This site poses a problem of mixed chemistry. Acidic and basic side chains lie among hydrophobic ones, across strands, loops and neighbouring helices, so a binder must cover nonpolar surface while compensating the polar groups it takes out of water. The target is the MJ1316 RNA cyclic group end recognition domain-containing protein from Thermocladium, and the binder is an antibody Fv.

Target sequence: MVTIREVLNKLKWTGAAGDFEVTYVSRGAPNDEVTIQASSILELLHDGFVVEMEGSRTYIPYHRVVLIRSKSGEVLLDRRRR

Starting design: VH: QVQLQESGPGLVKPSQTLSLTCTVSAYSISSFSEWNWIRQHPGKGLEWIGYIRSSGSTNYNPSLKSRVTISRDTSKNQFSLKLSSVTAADTAVYYCARLRFLGTENSWGQGTTLTVSS VL: DIQMTQSPSSLSASVGDRVTITCRASQNIGDFLAWYQQKPGKVPKPLIYSASNLQSGVPSRFSGSGSGTDFTLTISSLQPEDVATYFCHQARRLPLTFGAGTKLELK

Computed backbone of the complex, before any changes:
């Protein structure tokens, strides 16, 4: 089983983070989801990651991530069907 | 464990440019991170100077931004601080640091003392 | 800029005392707060990260609490080696800012 952290670390290690987007659940956002560039991730931690949004840092737990896909359509993770 | 070490002059004359280098080991400065400079004036608290990100983008404390340049040399795994037009008010211990507030891996260099004196 | 107001600026306490140091942020910083210990001539040593989590190797008598704007560092039973200056630090927004410090001395 491949974890979200492992997927994101692979993108970092291979230099591919600029080609991928990450979508996570966020109550109050349009459709209760937010999509960010994987290159906007500042730090990968054990249980989540830090992203810079609107001039401030935000912590996102990995369990909120529902989709990781390339801008060309390659899907690395899709949890929406749960 | 990432290790950081500052190097540079201990004494600089007023109006000159301070130049410091931080050598990073056991971790690539091209990896996801912010590489910070922080200083501490004698008997006082800490002041954040700025950072350079692994992407090469920089951000500086507005109080110092007109005099600060932070740069990197990825081939030497180093990042550097230049502070222009120094005065006695710039006398401090200067630290380089990798700061990750939500993680356990904050790492500081040992610090290097800079004195600005004629 | 987010101002970090730390109090008291100094205090004296006896071995075994419970010591409480506070830090107040001028804006909500969530849990993006750390506590550092600094002894004379030494580099700041991390104590608490993410407001309440103890750094590895730090004695369990240290604890942190709070979220948002009001934060507390507590030493449950002061030891002689705890004589130091203590700083809080926020990383929610740039510029990164630090409290002015609390100098802790033995009576």
């Amino acid at each position: 089983m491949v974890t979200i952290r492992e997927v994101l670390n692979k993108l970092k290690w291979t230099g591919a983070a600029g080609d991928f987007e990450v979508t996570y659940v966020s109550r109050g956002a349009p459709n209760d989801e937010v999509t960010i560039q994987a290159s906007s991730i500042l730090e990968l931690l054990h249980d989540g990651f830090v992203v810079e949004m609107e001039g401030s840092r935000t912590y996102i737990p990995y369990h909120r991530v529902v989709l990781i896909r390339s801008k060309s359509g390659e899907v690395l993770l899709d949890r929406r069907r749960r | 464990q990432v290790q950081l070490q500052e190097s540079g002059p201990g004494l600089v004359k007023p109006s000159q440019t301070l130049s410091l280098t931080c050598t990073v080991s056991a971790y690539s400065i091209s990896s996801f991170s912010e590489w910070n400079w922080i200083r501490q004036h004698p008997g006082k608290g800490l002041e954040w100077i700025g950072y350079i990100r692994s992407s090469g983008s920089t951000n500086y404390n507005p109080s110092l931004k007109s005099r600060v340049t932070i740069s990197r040399d990825t081939s030497k795994n180093q990042f550097s601080l230049k502070l222009s037009s120094v005065t006695a008010a710039d006398t401090a211990v200067y630290y380089c640091a990798r700061l990750r507030f939500l993680g356990t891996e904050n790492s500081w260099g040992q610090g290097t003392t800079l004195t600005v004196s004629s | 800029d987010i101002q970090m107001t730390q109090s008291p600026s100094s205090l004296s306490a006896s071995v075994g005392d419970r010591v409480t140091i506070t830090c107040r942020a001028s804006q909500n910083i969530g849990d993006f707060l750390a506590w550092y210990q600094q002894k004379p001539g030494k580099v700041p040593k991390p104590l608490i990260y993410s407001a309440s989590n103890l750094q590895s190797g730090v004695p369990s008598r240290f604890s942190g609490s709070g979220s948002g704007t009001d934060f507390t560092l507590t030493i449950s039973s002061l030891q002689p080696e705890d004589v130091a200056t203590y700083f809080c630090h926020q990383a929610r927004r740039l510029p990164l800012t630090f409290g002015a410090g609390t100098k802790l001395e033995l009576k």

All structures and changes in binding here are predicted, not measured. Numbering is sequential along each chain and follows no antibody scheme. Binder residues are marked VH or VL, and each mutant is built on and compared with the reference, the best design so far.

## Mutant 1

Entry for VH Tyr51Asp with VH Phe101Asn. Predicted outcome: gain of affinity.

In CDR-H3, VH Phe101 has no lasting contact, whereas the asparagine hydrogen-bonds to target Glu43 and Arg57, adds a backbone bond to Glu43, and lies against Val50 and Arg57. An amide can both donate and accept, which plausibly suits these opposite charges. In CDR-H2, VH Tyr51 grazes target Glu52 and Arg57, and the aspartate grazes only Arg57. The salt bridge from VH Glu34 to Arg57 drops out of this model. Both mutations are carried forward, their contributions unseparated here.

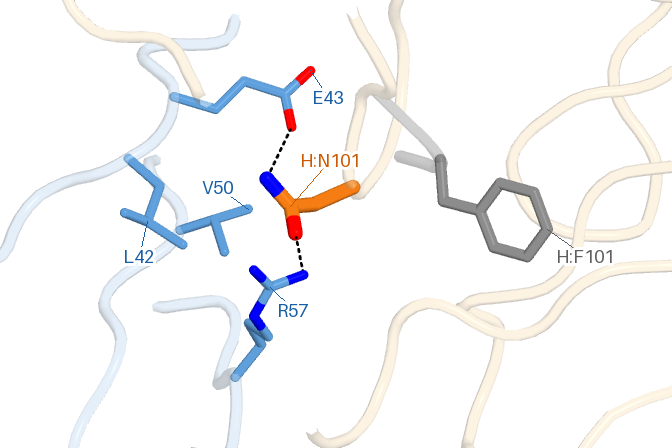
VH Phe101Asn, old side chain gray and new one orange, with target Leu42, Glu43, Val50 and Arg57 in blue. Here and below, any dashes link polar atoms that lie close in one sampled model; some don't hold up in repeat predictions, and the text doesn't count them.

## Mutant 2

Put simply, VL Ala91Thr is predicted to make this binder stick more tightly.

Both residues at this CDR-L3 position hydrogen-bond to target Arg57 through their backbone, so the contacts do not explain the gain. The branched threonine may help hold the loop in shape. It joins the reference.

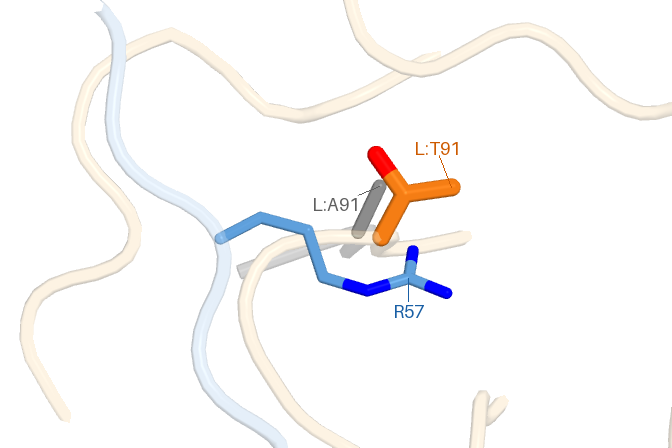
VL Ala91Thr beside target Arg57.

## Mutant 3

The mutant assessed here is VH Phe32Met with VH Asn106Ser, and its computed binding is stronger than that of the reference.

In CDR-H1, VH Phe32 rests against target Lys12, Ala17, Ile41 and Leu44. Methionine keeps all but Ala17, and its flexible chain may fit this largely hydrophobic patch better than a rigid ring. VH position 106, in CDR-H3, has no stable contact with either side chain, though an indirect effect remains possible. Both mutations are kept.

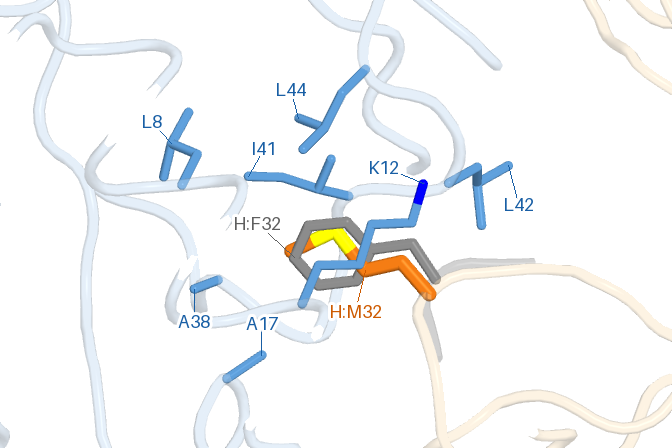
VH Phe32Met among target residues including Lys12, Ala17, Ile41 and Leu44.

## Mutant 4

Entry for VH Ser31Ala with VL Leu96Gly. Predicted outcome: essentially no change in affinity.

In CDR-H1, alanine settles against target Lys12 and Trp13, which serine only brushes. In CDR-L3, glycine gives up the leucine's marginal contact with target Arg57. The effects may be small or may cancel, and neither mutation is kept.

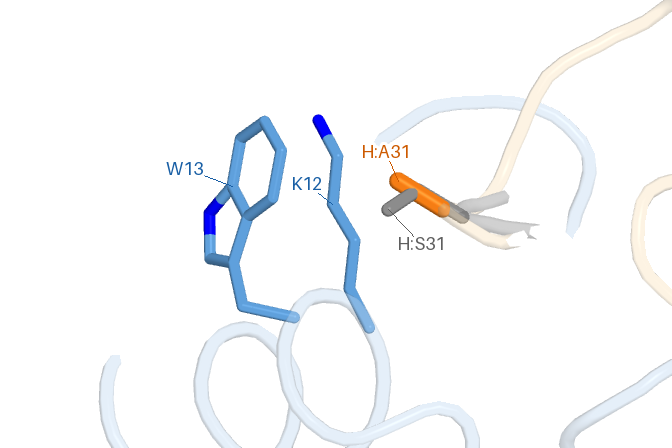
VH Ser31Ala beside target Lys12 and Trp13.

## Mutant 5

With VL Arg93Lys, the binder is expected to stick much as before.

The CDR-L3 arginine lies against target Ser56 and hydrogen-bonds to it, while lysine only skims Gly55, Ser56 and Arg57. That bond seems to be worth little, at least while the positive charge remains. The reference stands.

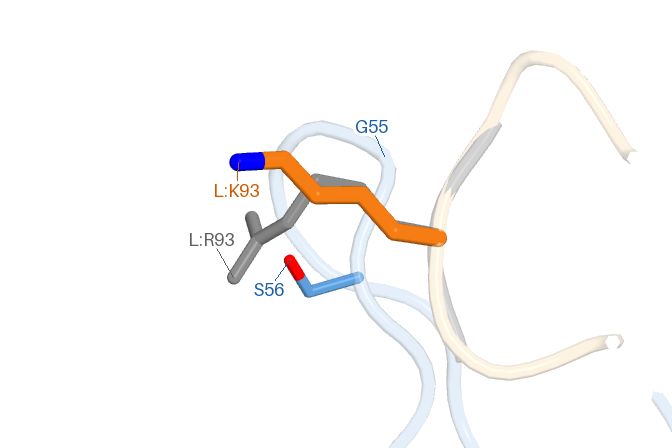
VL Arg93Lys near target Gly55 and Ser56.

## Mutant 6

For VH Tyr27Phe, modelled binding is on par with that of the reference.

The CDR-H1 tyrosine leans on target Lys12 and Trp13. Without its hydroxyl the ring holds no persistent contact, which suggests that this packing against the helix contributes little. Tyrosine stays.

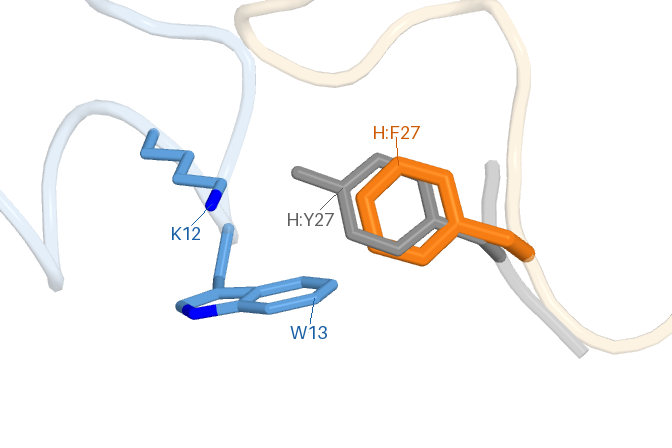
VH Tyr27Phe with target Lys12 and Trp13.

## Mutant 7

Entry for VH Gly103Asp. Predicted outcome: affinity about unchanged.

The CDR-H3 backbone keeps its hydrogen bond to target Glu43, and the new side chain adds packing against Glu43 and Leu45. There is evidently room, but placing one carboxylate near another may offset the added contact. The mutation is not adopted.

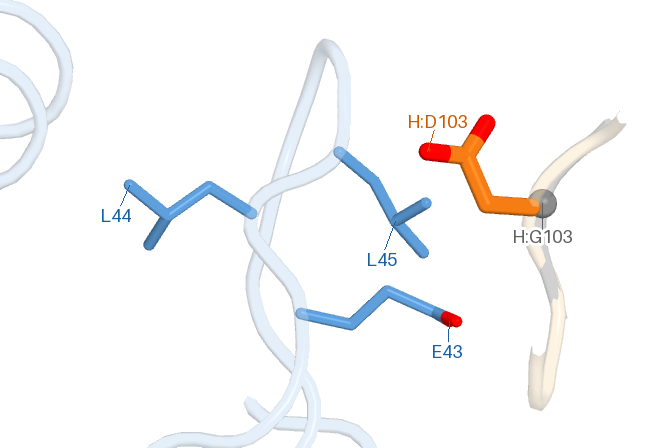
VH Gly103Asp alongside target Glu43, Leu44 and Leu45.

## Mutant 8

Put simply, VH Glu34Arg with VH Arg100Asn is predicted to make the binder stick far less tightly.

In the current reference, VH Glu34 of CDR-H1 touches target Leu42 and again forms a salt bridge with Arg57, while VH Arg100 of CDR-H3 pairs with target Glu43. The mutant cannot be placed reliably on the target, so its contacts are unknown. Reversing one charge and removing the other probably spoils both pairings, though the blame cannot be divided. Both mutations are discarded.

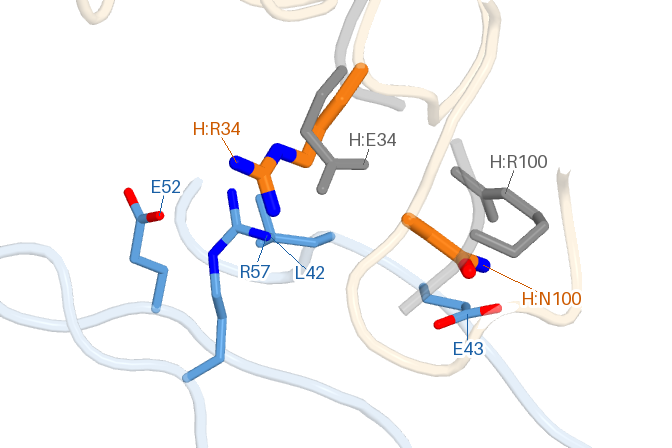
VH Glu34Arg and VH Arg100Asn laid onto the reference pose, with target Leu42, Glu43, Glu52 and Arg57.

## Mutant 9

Here VH Arg100His is combined with VL Phe32Trp, and computed binding is much weaker than that of the reference.

Histidine, shorter and mostly neutral, scarcely reaches target Glu43 and loses the arginine's salt bridge. In CDR-L1, tryptophan keeps the phenylalanine's contacts with target Val50, Arg57 and Thr58 and adds Tyr59. The missing bridge is a likely cause, but the bulkier ring could also be at fault. Neither is kept.

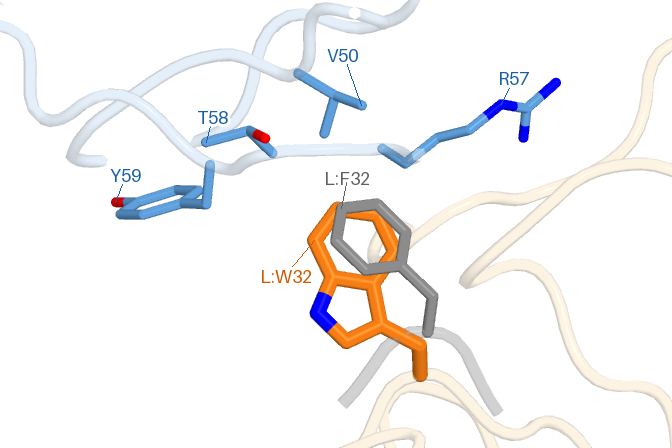
VL Phe32Trp with target Val50, Arg57, Thr58 and Tyr59.

## Mutant 10

Entry for VH Leu102Ala. Predicted outcome: loss of affinity.

This CDR-H3 leucine covers target Leu45, Val50 and Tyr59. Alanine retains the backbone hydrogen bond to Glu43 but reaches none of that patch, so the loss probably reflects hydrophobic surface left uncovered. Leucine stays.

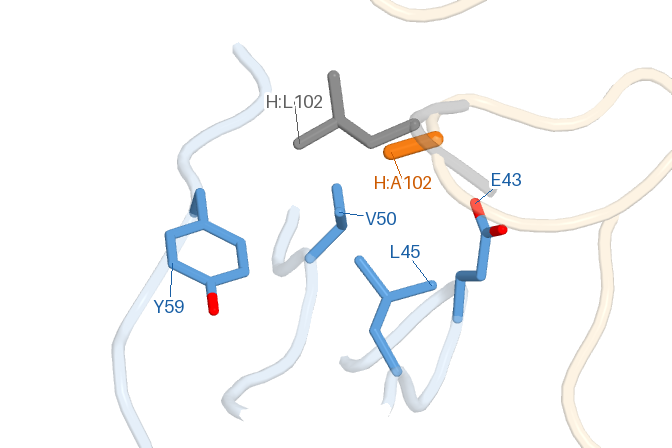
VH Leu102Ala facing target Glu43, Leu45, Val50 and Tyr59.

## Mutant 11

VH Asn101Phe, a return to the starting residue, is expected to make the binder stick much less tightly.

The ring lies against target Leu42, Glu43 and Arg57, and the backbone bond to Glu43 survives. Gone are the asparagine's hydrogen bond to Arg57 and its contact with Val50. This single reversion supports a real contribution from asparagine in the first mutant, probably because the charged surroundings favor a small polar partner. The reference is unchanged.

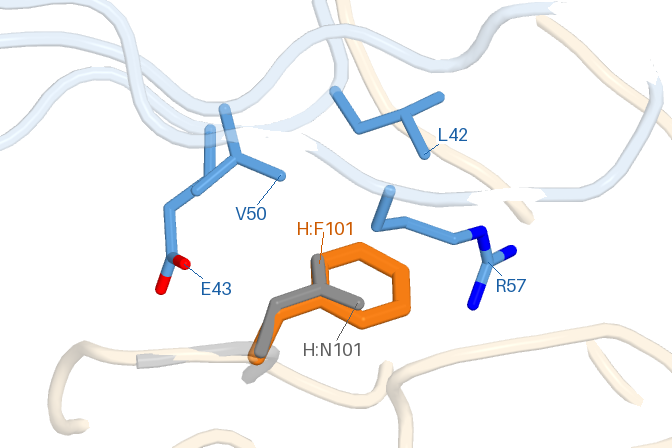
VH Asn101Phe among target Leu42, Glu43, Val50 and Arg57.

## Mutant 12

The mutant assessed here is VL Arg92Glu, and its predicted binding is far weaker than that of the reference.

The CDR-L3 arginine bonds to the backbone of target Arg57 through both its own backbone and its side chain. Glutamate yields no dependable model of the complex. A carboxylate cannot donate a hydrogen bond to a backbone carbonyl, which may account for the loss. Arginine stays.

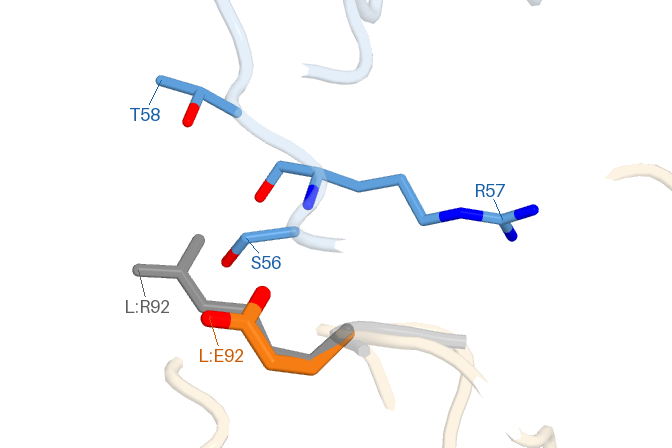
VL Arg92Glu laid onto the reference pose, with target Ser56, Arg57 and Thr58.

## Mutant 13

Entry for VL Arg92Lys. Predicted outcome: no appreciable change in affinity.

Lysine reproduces the arginine's hydrogen bonds to the backbone of target Arg57. Set beside the glutamate result, this suggests that the position needs a long, positive donor and that either basic residue serves. The reference keeps arginine.

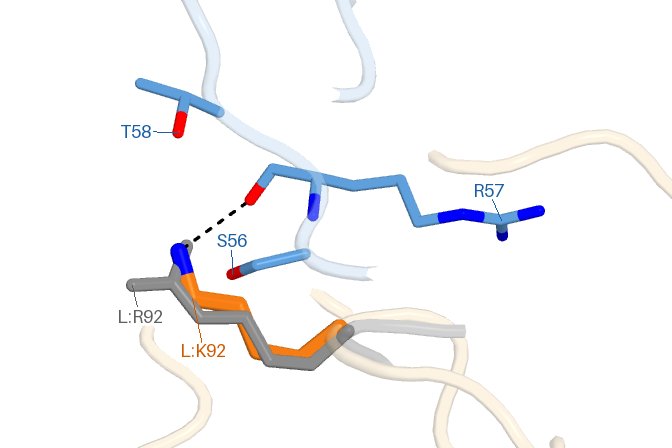
VL Arg92Lys beside target Ser56, Arg57 and Thr58.

## Mutant 14

Put simply, VH Glu34Leu with VL Leu94Lys makes the binder stick far less tightly in the prediction.

VH Leu34 still touches target Leu42 but cannot pair with Arg57. In CDR-L3, VL Lys94 trades the leucine's packing and backbone bond with target Gly55 for a salt bridge to Glu52. VH Asp51 now pairs with Arg57, while VL Thr91 loses its bond to it. The new salt bridges apparently do not replace the original network. Neither mutation is tested alone, and both are dropped.

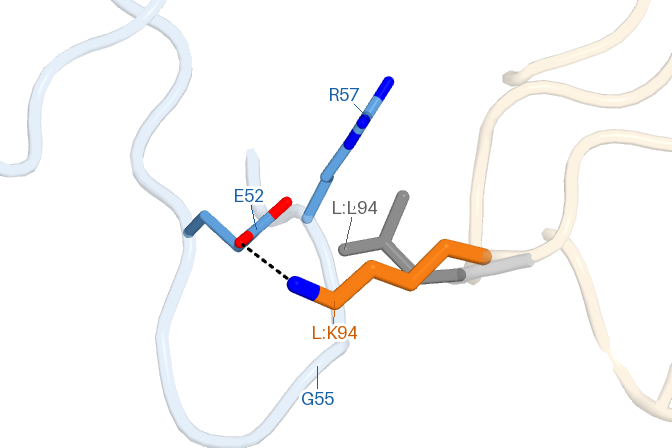
VL Leu94Lys with target Glu52, Gly55 and Arg57.

## Mutant 15

For the double reversion VH Met32Phe with VL Thr91Ala, modelled binding is much weaker than that of the reference.

Phenylalanine adds target Ala17 to the methionine's contacts, and alanine keeps the backbone bond to target Arg57. Elsewhere, VH Tyr27 loses target Trp13 and VH Leu102 loses target Leu45, hinting at a poorer overall fit. The result agrees with the earlier gains but does not isolate methionine's share. The reference stands.

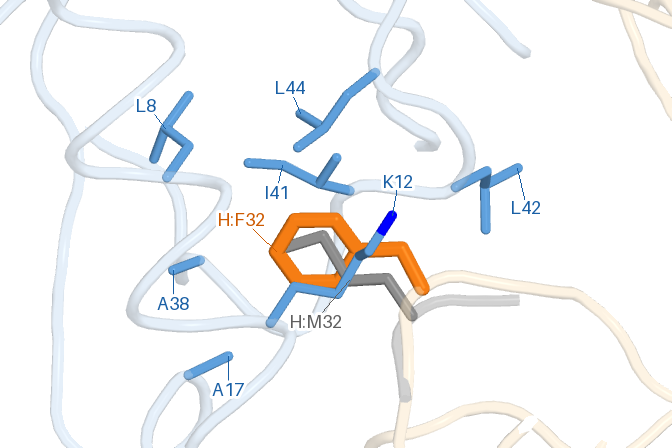
VH Met32Phe among target residues including Lys12, Ala17, Ile41 and Leu44.

## Mutant 16

Entry for VH Ser33Asp. Predicted outcome: affinity about the same.

The CDR-H1 serine brushes target Leu42. Aspartate also grazes Lys12 but forms no salt bridge, so its charge seems to find little use. It is not carried forward.

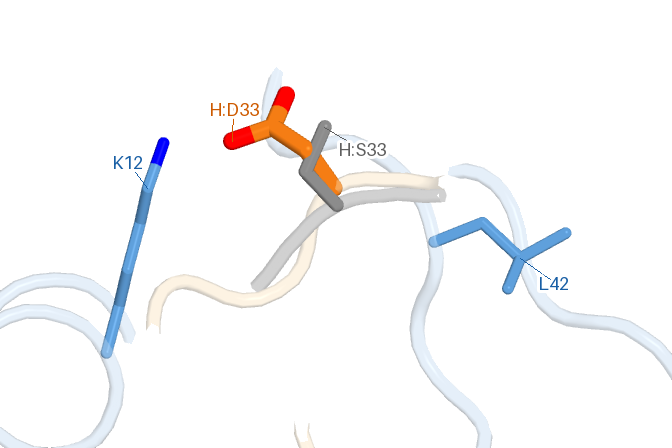
VH Ser33Asp near target Lys12 and Leu42.

## Mutant 17

With VL Thr91Glu and VL Leu96Tyr, the binder is expected to stick far less tightly.

Glutamate keeps the backbone bond to target Arg57 and adds a salt bridge. Tyrosine presses against Arg57, which leucine hardly reaches, and hydrogen-bonds to it and to Glu52. These additions do not explain the loss. Crowding or the cost of burying polar groups may outweigh them, and VH Asn101 and VH Tyr27 lose contact with target Val50 and Trp13, respectively. Both mutations are set aside.

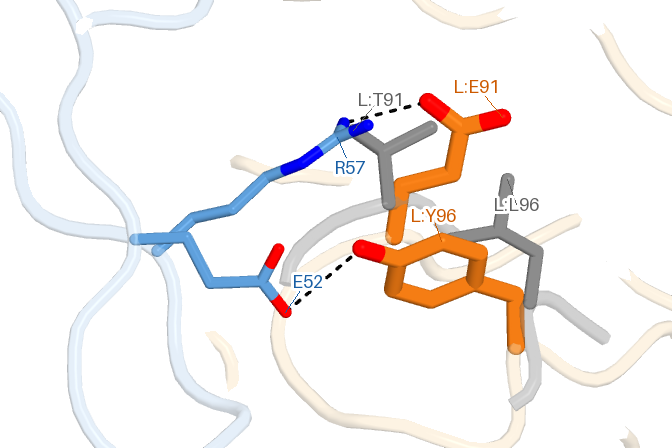
VL Leu96Tyr and VL Thr91Glu with target Glu52 and Arg57.

## Mutant 18

The mutant assessed here is VL Arg92Leu, and its computed binding is far weaker than that of the reference.

Leucine loses the arginine's bonds to the backbone of target Arg57 and finds no lasting contact. The binder shifts on the target, and VL Phe32 parts from target Val50. Since a neutral residue fares poorly too, the glutamate result probably reflects more than a negative charge: both lack the positive donor. Arginine is retained.

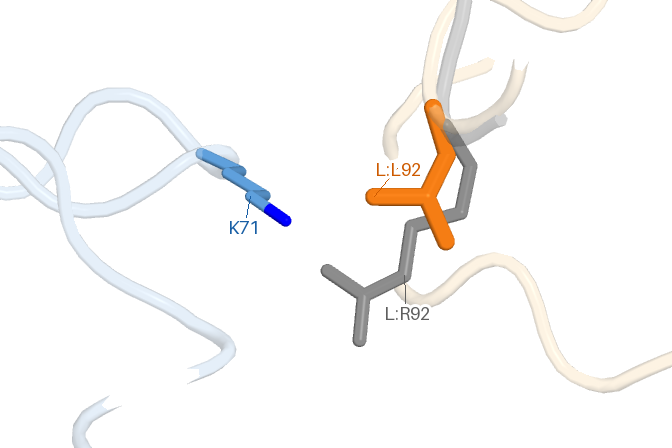
VL Arg92Leu, with the reference binder laid onto the mutant's pose and target Lys71 drawn.

## The resulting design

The best design is mutant 3, which carries VH Phe32Met, VH Tyr51Asp, VH Phe101Asn, VH Asn106Ser and VL Ala91Thr. It is predicted to bind far better than the start, and its interface is modelled with confidence.

Final design: VH: QVQLQESGPGLVKPSQTLSLTCTVSAYSISSMSEWNWIRQHPGKGLEWIGDIRSSGSTNYNPSLKSRVTISRDTSKNQFSLKLSSVTAADTAVYYCARLRNLGTESSWGQGTTLTVSS VL: DIQMTQSPSSLSASVGDRVTITCRASQNIGDFLAWYQQKPGKVPKPLIYSASNLQSGVPSRFSGSGSGTDFTLTISSLQPEDVATYFCHQTRRLPLTFGAGTKLELK

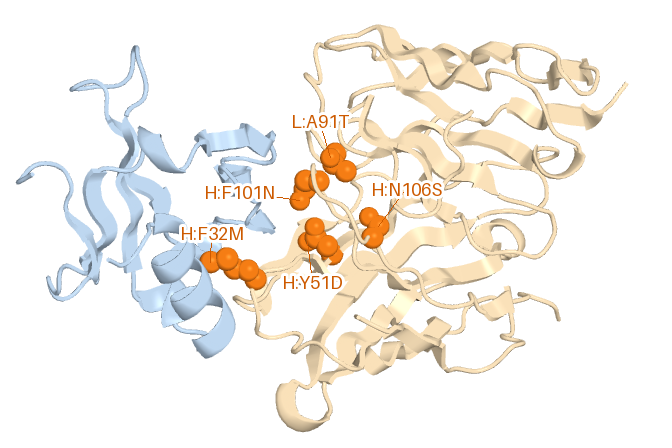
The whole final complex, target pale blue and binder pale orange, with side chains that differ from the start as orange spheres.

## What the predictions favor

The predictions favor a polar network around target Glu43 and Arg57. The backbone of VH residues 101 to 103 bonds to Glu43, and a small amide at VH 101 engages Arg57. VL 92 needs a long basic side chain, arginine or lysine, to reach the Arg57 backbone, and VL 91 does better with threonine than alanine. An acid at VH 34 and arginine at VH 100 supply the matching charges, although the evidence for them comes only from paired mutations.

Around this network, the models favor hydrophobic cover: leucine at VH 102 over target Leu45, Val50 and Tyr59, and probably methionine at VH 32 against target Ile41 and Leu44. VL Phe32 and VL Leu94 add further packing. VH 27, 31, 33 and 103 and VL 93 tolerate the substitutions tried, without benefit.

The changes to avoid are a phenyl ring at VH 101, a truncated side chain at VH 102, an acidic or nonpolar residue at VL 92, and probably any removal of the charges at VH 34 and VH 100. Extra polar contacts around target Glu52 and Arg57 are no assurance of better predicted binding when existing contacts are lost along the way.